# Designing a minibinder against a NusG-like domain

The target is a NusG-like N-terminal domain-containing protein from Bacteroidaceae, and the binder has 69 residues.

Target sequence: MEKSKQSNMIANNDMNRWCALYTAPRSERKLMQRLNEAGYAAFCPMQIVFRKWNGKTKEVFTPLFPGFLFVEETADVASFVASQNVALLVDAEGKRLSVCAEKAELAAEFAHLLK

Starting binder: KLSKEELKKLIKEELEEIKKEIEEVQKIIFKLFRKNGGKKNGKIKISDEISDIIADLFGIVLLYALLQE

This is the structural model for those sequences.
């Protein structure tokens, strides 16, 4: 069985784990600001939307996925968000979603497609 | 060979495809979020299917962000 080989690869990728958070739509920037001010690395994917304002077209940055926010996993991030109107997304066993290992896997898939 | 701009276009197209799945996921999570209100230790349990969709989304967005440098 080659379990230790696979575990070593996962462990190397898990050093930069990210948790998925959900908050009320339109609260993403405030939450990101609070997390950053508290010392957490928080990321809210943004998109550029063109809005018409007084006859002008303006570029506006809005959340790409309303309500979603990602934060780098640390030992105390779950405790911090538990005191907020925020939900940590967990799997069926109650474990946090780790997206770091899938990032490495996805990047390899995209590199393959670029050929 | 793909240029950096061609790669960004392909990633944006993939984001549009996954965006439809995320809209359905967002509806499900929003309903659960209202029910839980953050008072139940602030956790929402999601299915493996939804977890896979979110992981795909995050990976695509991170790749796009890396190309913005």
């Amino acid at each position: 069985m080659e379990k230790s080989k696979q575990s070593n690869m996962i462990a190397n990728n898990d050093m930069n784990r990210w948790c998925a958070l959900y908050t009320a739509p339109r609260s993403e920037r405030k939450l990101m600001q609070r997390l950053n001010e508290a010392g957490y690395a928080a990321f809210c994917p943004m998109q550029i939307v063109f809005r018409k304002w007084n006859g002008k077209t303006k570029e506006v940055f809005t959340p790409l996925f309303p309500g979603f926010l990602f934060v780098e996993e640390t030992a105390d991030v779950a405790s911090f968000v538990a005191s907020q109107n925020v939900a940590l997304l967990v799997d069926a066993e109650g474990k946090r979603l780790s997206v770091c290992a899938e990032k490495a896997e996805l990047a390899a898939e995209f590199a393959h497609l670029l050929k | 060979k793909l240029s950096k701009e061609e790669l960004k276009k392909l990633i944006k197209e993939e984001l549009e495809e996954i965006k439809k799945e995320i809209e359905e996921v967002q509806k499900i999570i929003f309903k659960l979020f209202r029910k839980n209100g953050g008072k139940k230790n602030g956790k929402i349990k999601i299915s493996d299917e939804i977890s896979d969709i979110i992981a795909d989304l995050f990976g695509i967005v991170l790749l796009y962000a890396l190309l913005q440098e």

The site is largely hydrophobic. In the starting model, the binder's first helix lay across target Tyr22, Phe65 and Phe68, a short strand paired with target Leu88 and Val90, and the second helix covered target Trp18, Phe43 and Phe70. All structures and effects on binding were computed, not measured.

Each mutant was compared with the current lead, initially the starting binder. Mutated residues belong to the binder, and the residues they touch belong to the target.

## 1. Val61→Ala

Val61, in the second helix, packed against Phe43, Pro45 and Phe65. Shortening it was predicted to boost binding, making this mutant the current lead. Alanine kept the first two contacts, while binder Ile54, Leu57 and Tyr64 gained others. The smaller side chain may have let the helix settle better.

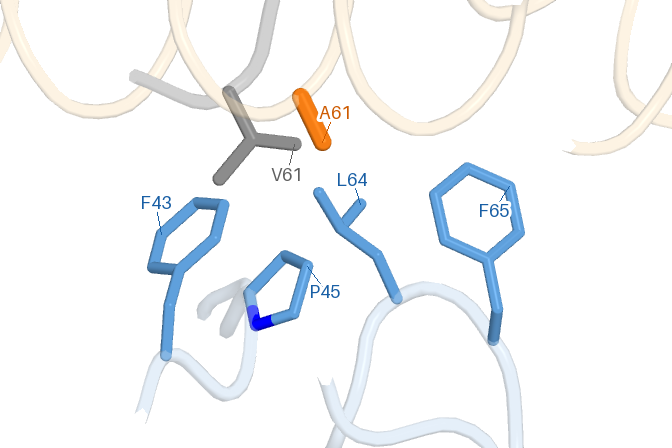
Val61→Ala (old side chain gray, new orange) beside target Phe43, Pro45, Leu64 and Phe65 (blue). Dashes in these pictures mark polar contacts in a single prediction; the text goes by what most predictions agree on, which may be fewer bonds.

## 2. Gly38→Val, Ala55→Leu, Leu63→Met

Loop residue Gly38 grazed Asn85; in the second helix, Ala55 brushed Val99 and Lys103, and Leu63 touched Ala107. Together the mutations were expected to hurt. Valine added no packing, leucine reached Ser98 and methionine shifted to Phe110. Binder Leu57 lost Phe70, perhaps because extra bulk displaced the helix.

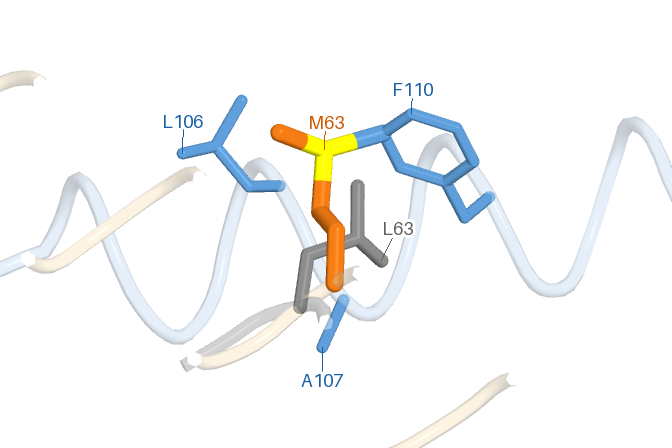
Leu63→Met beside target Leu106, Ala107 and Phe110.

## 3. Ile22→Phe, Phe30→Arg, Lys45→Arg

In the first helix, Ile22 touched Phe65, and Phe30 touched Tyr22 and Pro25; strand residue Lys45 rested on Val90. Predicted binding barely changed, so the lead stayed. Phe22 added Pro66 and Phe68, and Arg45 added Ala92, but Arg30 only skimmed Tyr22. Gains and losses may have cancelled.

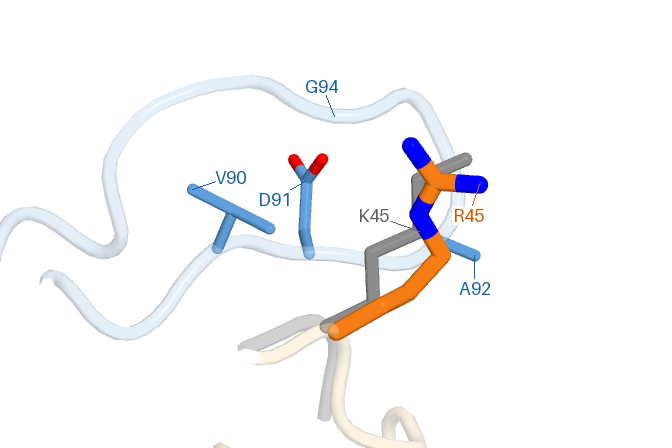
Lys45→Arg beside target Val90, Asp91 and Ala92.

## 4. Asn41→Lys

Asn41, in a loop, lay against Ala82. The mutation was expected neither to help nor to hurt, and was not kept. Lysine moved to Asn85, Val86 and Ala87, apparently trading one peripheral contact for others of similar worth.

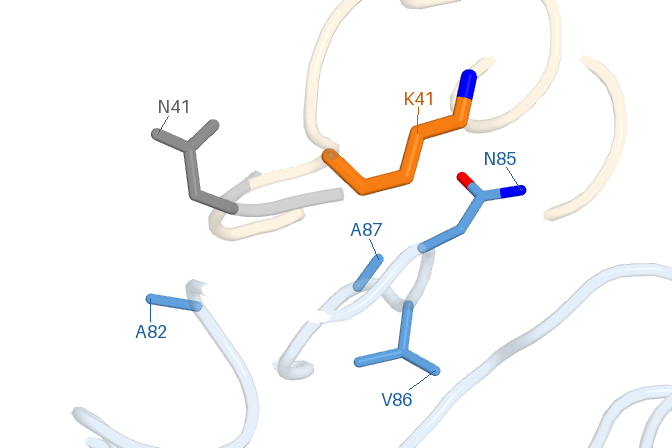
Asn41→Lys beside target Ala82, Asn85, Val86 and Ala87.

## 5. Phe33→Met, Ala61→Val, Leu63→Lys

Phe33, in the first helix, nestled among Tyr22, Thr23, Ala24, Val86 and Ala87. Ala61 touched Phe43 and Pro45, and Leu63 touched Ala107. This mutant was predicted to diminish binding. Met33 retained only Tyr22, Lys63 scarcely reached Leu106, and Val61 regained Phe65 but undid the earlier improvement. Any of the three could have contributed.

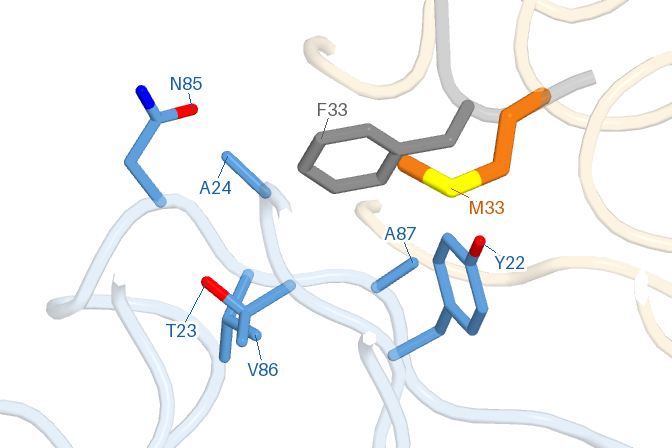
Phe33→Met beside target Tyr22, Thr23, Ala24, Val86 and Ala87.

## 6. Ile44→Val

Strand residue Ile44 packed against Ala87 and Leu89 and formed backbone hydrogen bonds with Leu88 and Val90. Removing one carbon was expected to hurt. Valine kept all those partners, but binder Gln26 lost its hydrogen bond to Tyr22, and binder Phe30 and Phe33 lost some packing. Isoleucine probably helped support the first helix.

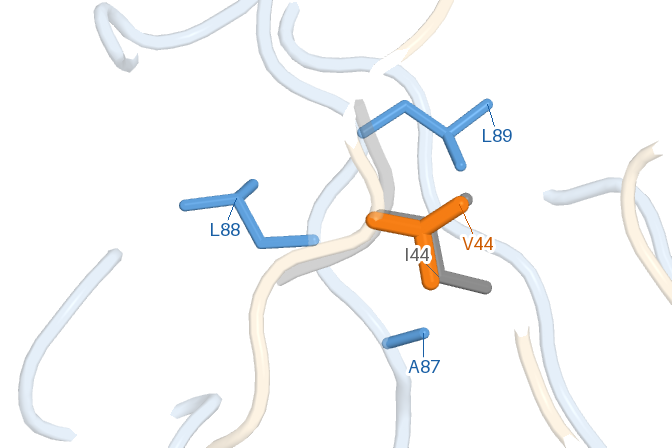
Ile44→Val beside target Ala87, Leu88 and Leu89.

## 7. Phe58→Ile

Phe58, in the second helix, contacted Trp18, Phe43, Phe70, Val99 and Cys100. Isoleucine was predicted to boost binding and entered the current lead. It kept Phe70 and Val99 and reached Cys19 and Ala20, suggesting that a compact, branched side chain fitted this hollow better than a ring. Binder Glu14 also gained a salt bridge to Lys103, and binder Lys39 a hydrogen bond to the Val86 backbone.

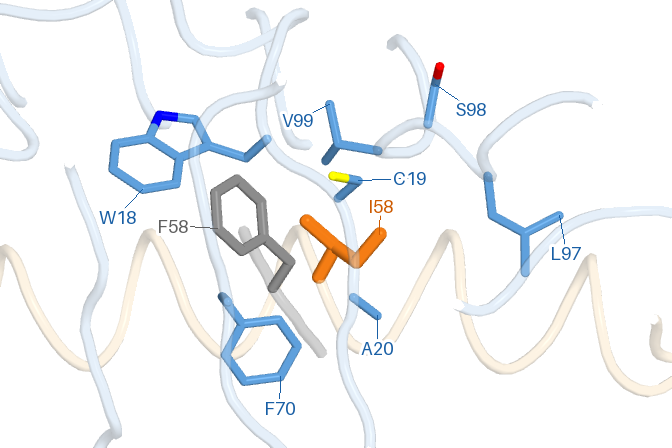
Phe58→Ile among target Trp18, Cys19, Ala20, Phe70 and Val99.

## 8. Ile46→Val, Leu62→Val, Tyr64→Arg

Ile46, just past the strand, bonded backbone to backbone with Val90 and touched Leu97. In the second helix, Leu62 touched Met15, Trp18, Phe43 and Val99, while Tyr64 touched Pro45 and Leu64 and hydrogen-bonded to the Met46 backbone. The combination was expected to help and became the current lead.

Both hydrogen bonds survived, though the three positions gave up Leu97, Val99 and Pro45, respectively. Binder Ile58 picked up Leu97. The contacts offered no clear explanation, and no single mutation could be credited.

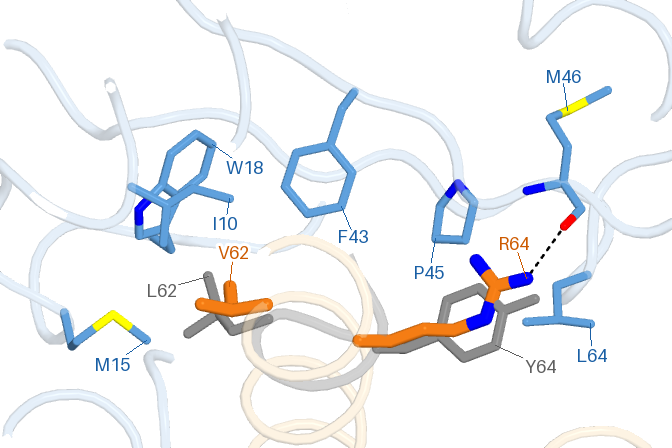
Leu62→Val and Tyr64→Arg beside target Met15, Trp18, Phe43, Met46 and Leu64.

## 9. Lys45→Arg

Lys45 rested on Val90 from the binder's strand. Tested alone, arginine left predicted binding about level and was not adopted. It touched Ala92 and hydrogen-bonded to its backbone, but binder Asp48 came near Glu93, a possible repulsion that may have offset the gain.

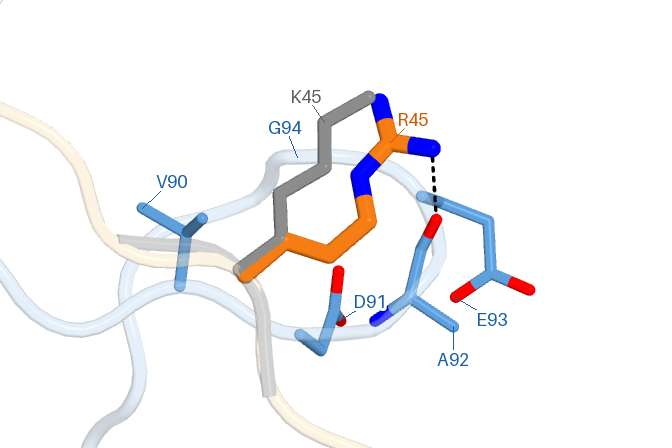
Lys45→Arg beside target Val90, Ala92 and Glu93.

## 10. Gly59→Glu

Gly59, in the second helix, only brushed Val99 and Lys103. Glutamate was predicted to diminish binding. It packed against Val99 and Leu106 but brought its negative charge near Glu109. Binder Glu14 lost its salt bridge, and binder Ala55 its backbone hydrogen bond with Cys100. Crowding and repulsion were both plausible causes.

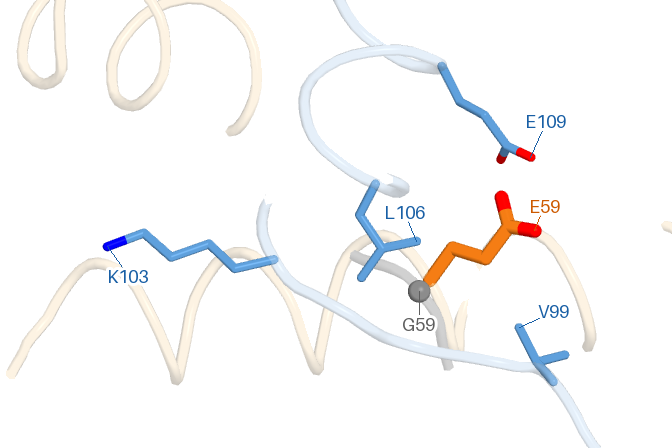
Gly59→Glu beside target Val99, Lys103, Leu106 and Glu109.

## 11. Leu66→Met

Leu66, late in the second helix, contacted Ile10, Ala11, Ala107 and Leu114. Little change in binding was predicted, and leucine was retained. Methionine only grazed Met15, Ala107 and Phe110, so snug packing here seemed to matter little.

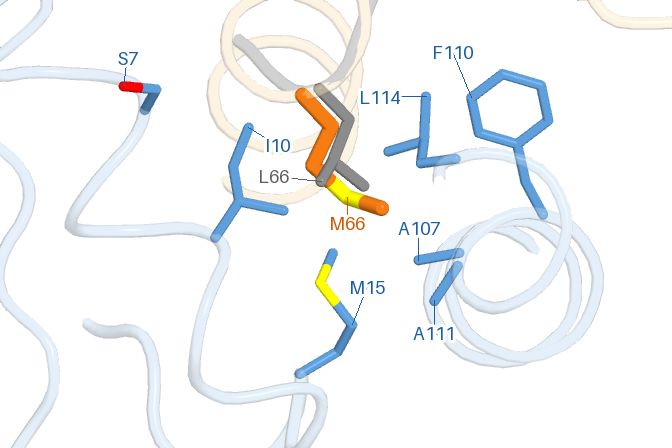
Leu66→Met beside target Ile10, Met15, Ala107, Phe110 and Leu114.

## 12. Lys43→Leu, Ala55→Glu, Gly59→Glu

Strand residue Lys43 lay across Leu88 and Val90, Ala55 packed and hydrogen-bonded against Cys100, and Gly59 brushed Val99 and Lys103. These mutations were expected to hurt. Leu43 kept only Leu88, Glu55 left Cys100 for Val99, and Glu59 again approached Glu109. Binder Glu14 and Asp56 both lost salt bridges to Lys103. Gly59→Glu had been unfavorable alone, leaving the leucine's effect unknown.

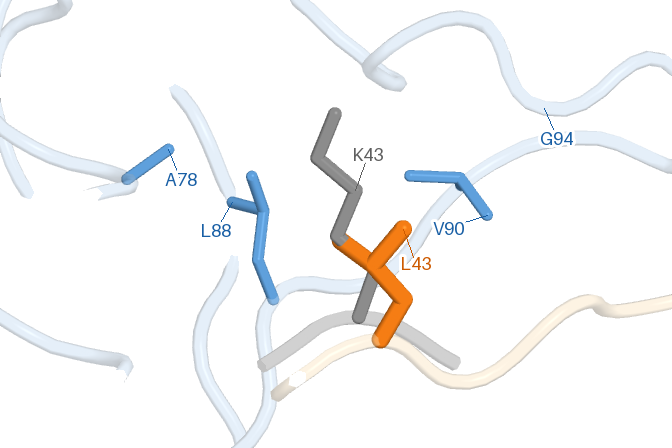
Lys43→Leu beside target Leu88 and Val90.

## 13. Ala55→Glu

Ala55 sat against Cys100, their backbones hydrogen-bonded. By itself, this mutation was predicted to diminish binding. Glutamate touched Val99 instead, and the hydrogen bond and both Lys103 salt bridges disappeared. A long side chain probably prevented close approach, which would also fit the leucine in mutant 2.

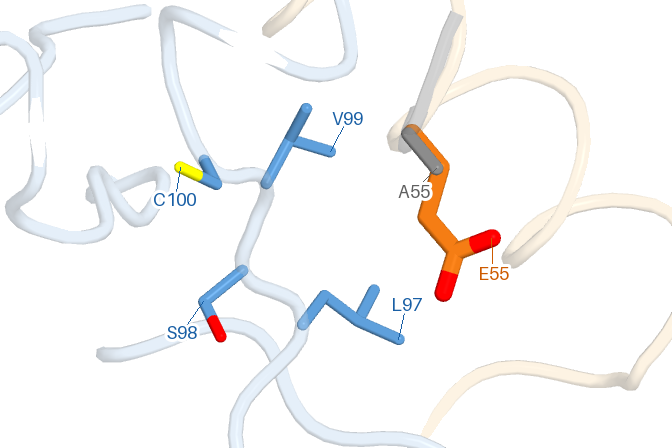
Ala55→Glu beside target Leu97, Ser98, Val99 and Cys100.

## 14. Leu10→Tyr, Phe33→Trp, Lys39→Glu

In the first helix, Leu10 skimmed Leu106, and Phe33 sat between the Tyr22–Ala24 and Asn85–Ala87 stretches. Loop residue Lys39 touched Ala87 and hydrogen-bonded to the Val86 backbone. The trio was expected to hurt. Tyr10 gained a hydrogen bond to Lys103, but Trp33 lost Thr23, Val86 and Ala87, and Glu39 made no lasting contact. Those losses likely outweighed the gain.

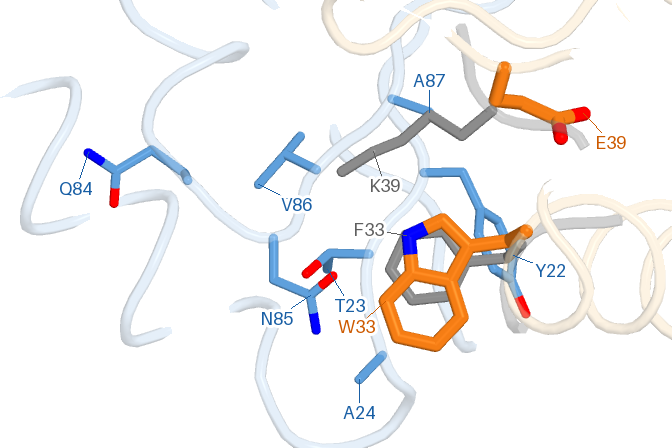
Phe33→Trp and Lys39→Glu beside target Tyr22, Ala24, Asn85, Val86 and Ala87.

## 15. Leu57→Val

From the second helix, Leu57 spanned Phe65, Phe68 and Phe70. A drop in binding was predicted for valine. It lost Phe68, suggesting that this aromatic cluster needed leucine's reach; valine also favors helices less.

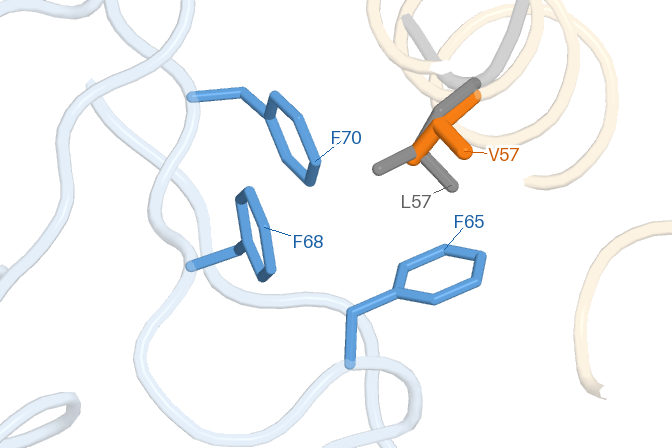
Leu57→Val beside target Phe65, Phe68 and Phe70.

## 16. Leu15→Ile

Leu15, in the first helix, touched Leu64 and Phe65. Its isomer was expected to make little difference and was not carried forward. Isoleucine lost Phe65, while binder Lys19 gained Leu64 and a hydrogen bond to Gln47, perhaps compensating.

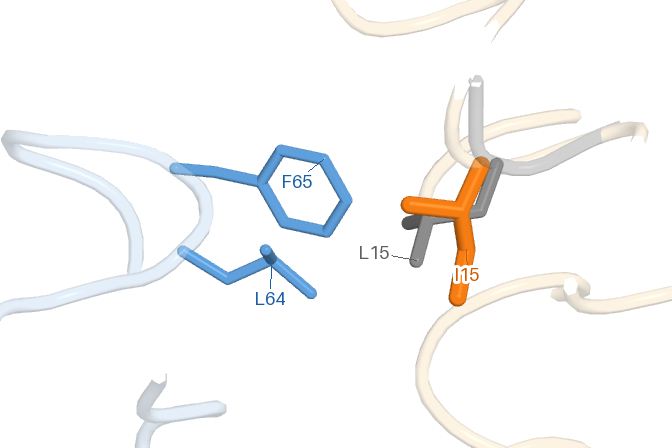
Leu15→Ile beside target Leu64 and Phe65.

## 17. Ile22→Phe, Lys45→Arg, Ala55→Glu

Ile22 touched Phe65 and Phe68, Lys45 touched Val90, and Ala55 was paired with Cys100. The set was predicted to diminish binding. Phe22 added Pro66 and Arg45 added Ala92, but Glu55 exchanged Cys100 for Leu97 and Val99. Given mutant 13, the glutamate was the likeliest cause.

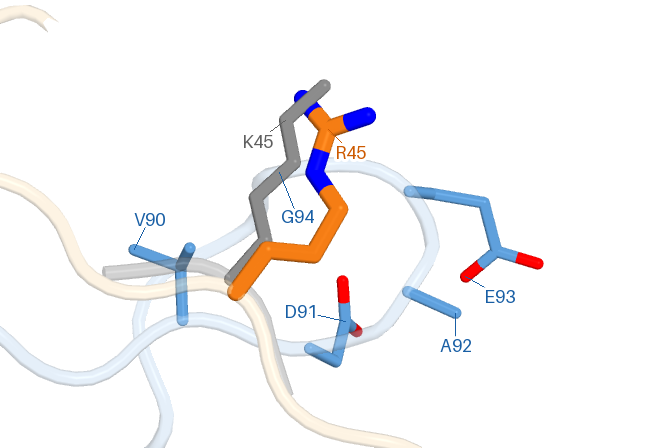
Lys45→Arg beside target Val90, Ala92 and Glu93.

## The resulting design

Mutant 8 was the best overall, carrying Ile46→Val, Phe58→Ile, Val61→Ala, Leu62→Val and Tyr64→Arg. Its modelled interface was confident, and it was predicted to bind far better than the starting binder.

Final binder: KLSKEELKKLIKEELEEIKKEIEEVQKIIFKLFRKNGGKKNGKIKVSDEISDIIADLIGIAVLRALLQE

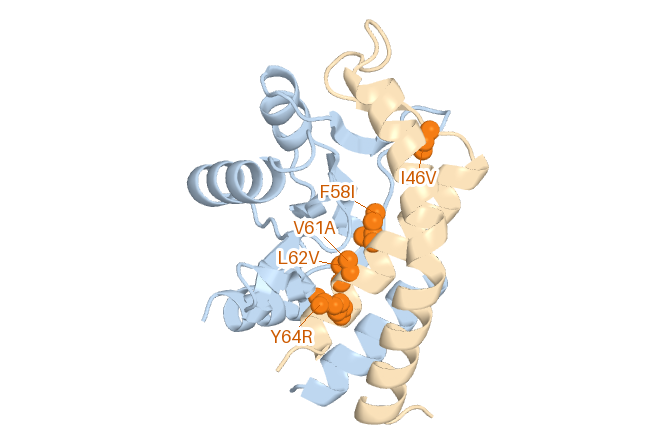
The final complex, with the target pale blue, the binder pale orange and the changed side chains as orange spheres.

## What this target wants

The predictions favored hydrophobic side chains of the right size over sheer bulk. Along the binder's second helix, that meant leucine at 57 across the target's phenylalanine cluster, isoleucine at 58 against target Ala20 and Phe70, and alanine at 61 against target Phe43. Binder positions 55 and 59 did best small, apparently preserving the backbone bond to target Cys100 and the salt bridges from binder Glu14 and Asp56 to target Lys103.

Elsewhere, the models favored a strand paired with target Leu88 and Val90, full-sized isoleucine at binder position 44 and, on evidence from combined mutations only, phenylalanine at 33 beside target Tyr22. Binder positions 15, 41, 45 and 66 tolerated the substitutions tried. The predictions argued against glutamate at 55 or 59, against shortening 44 or 57, and against assuming that more contacts make a better design.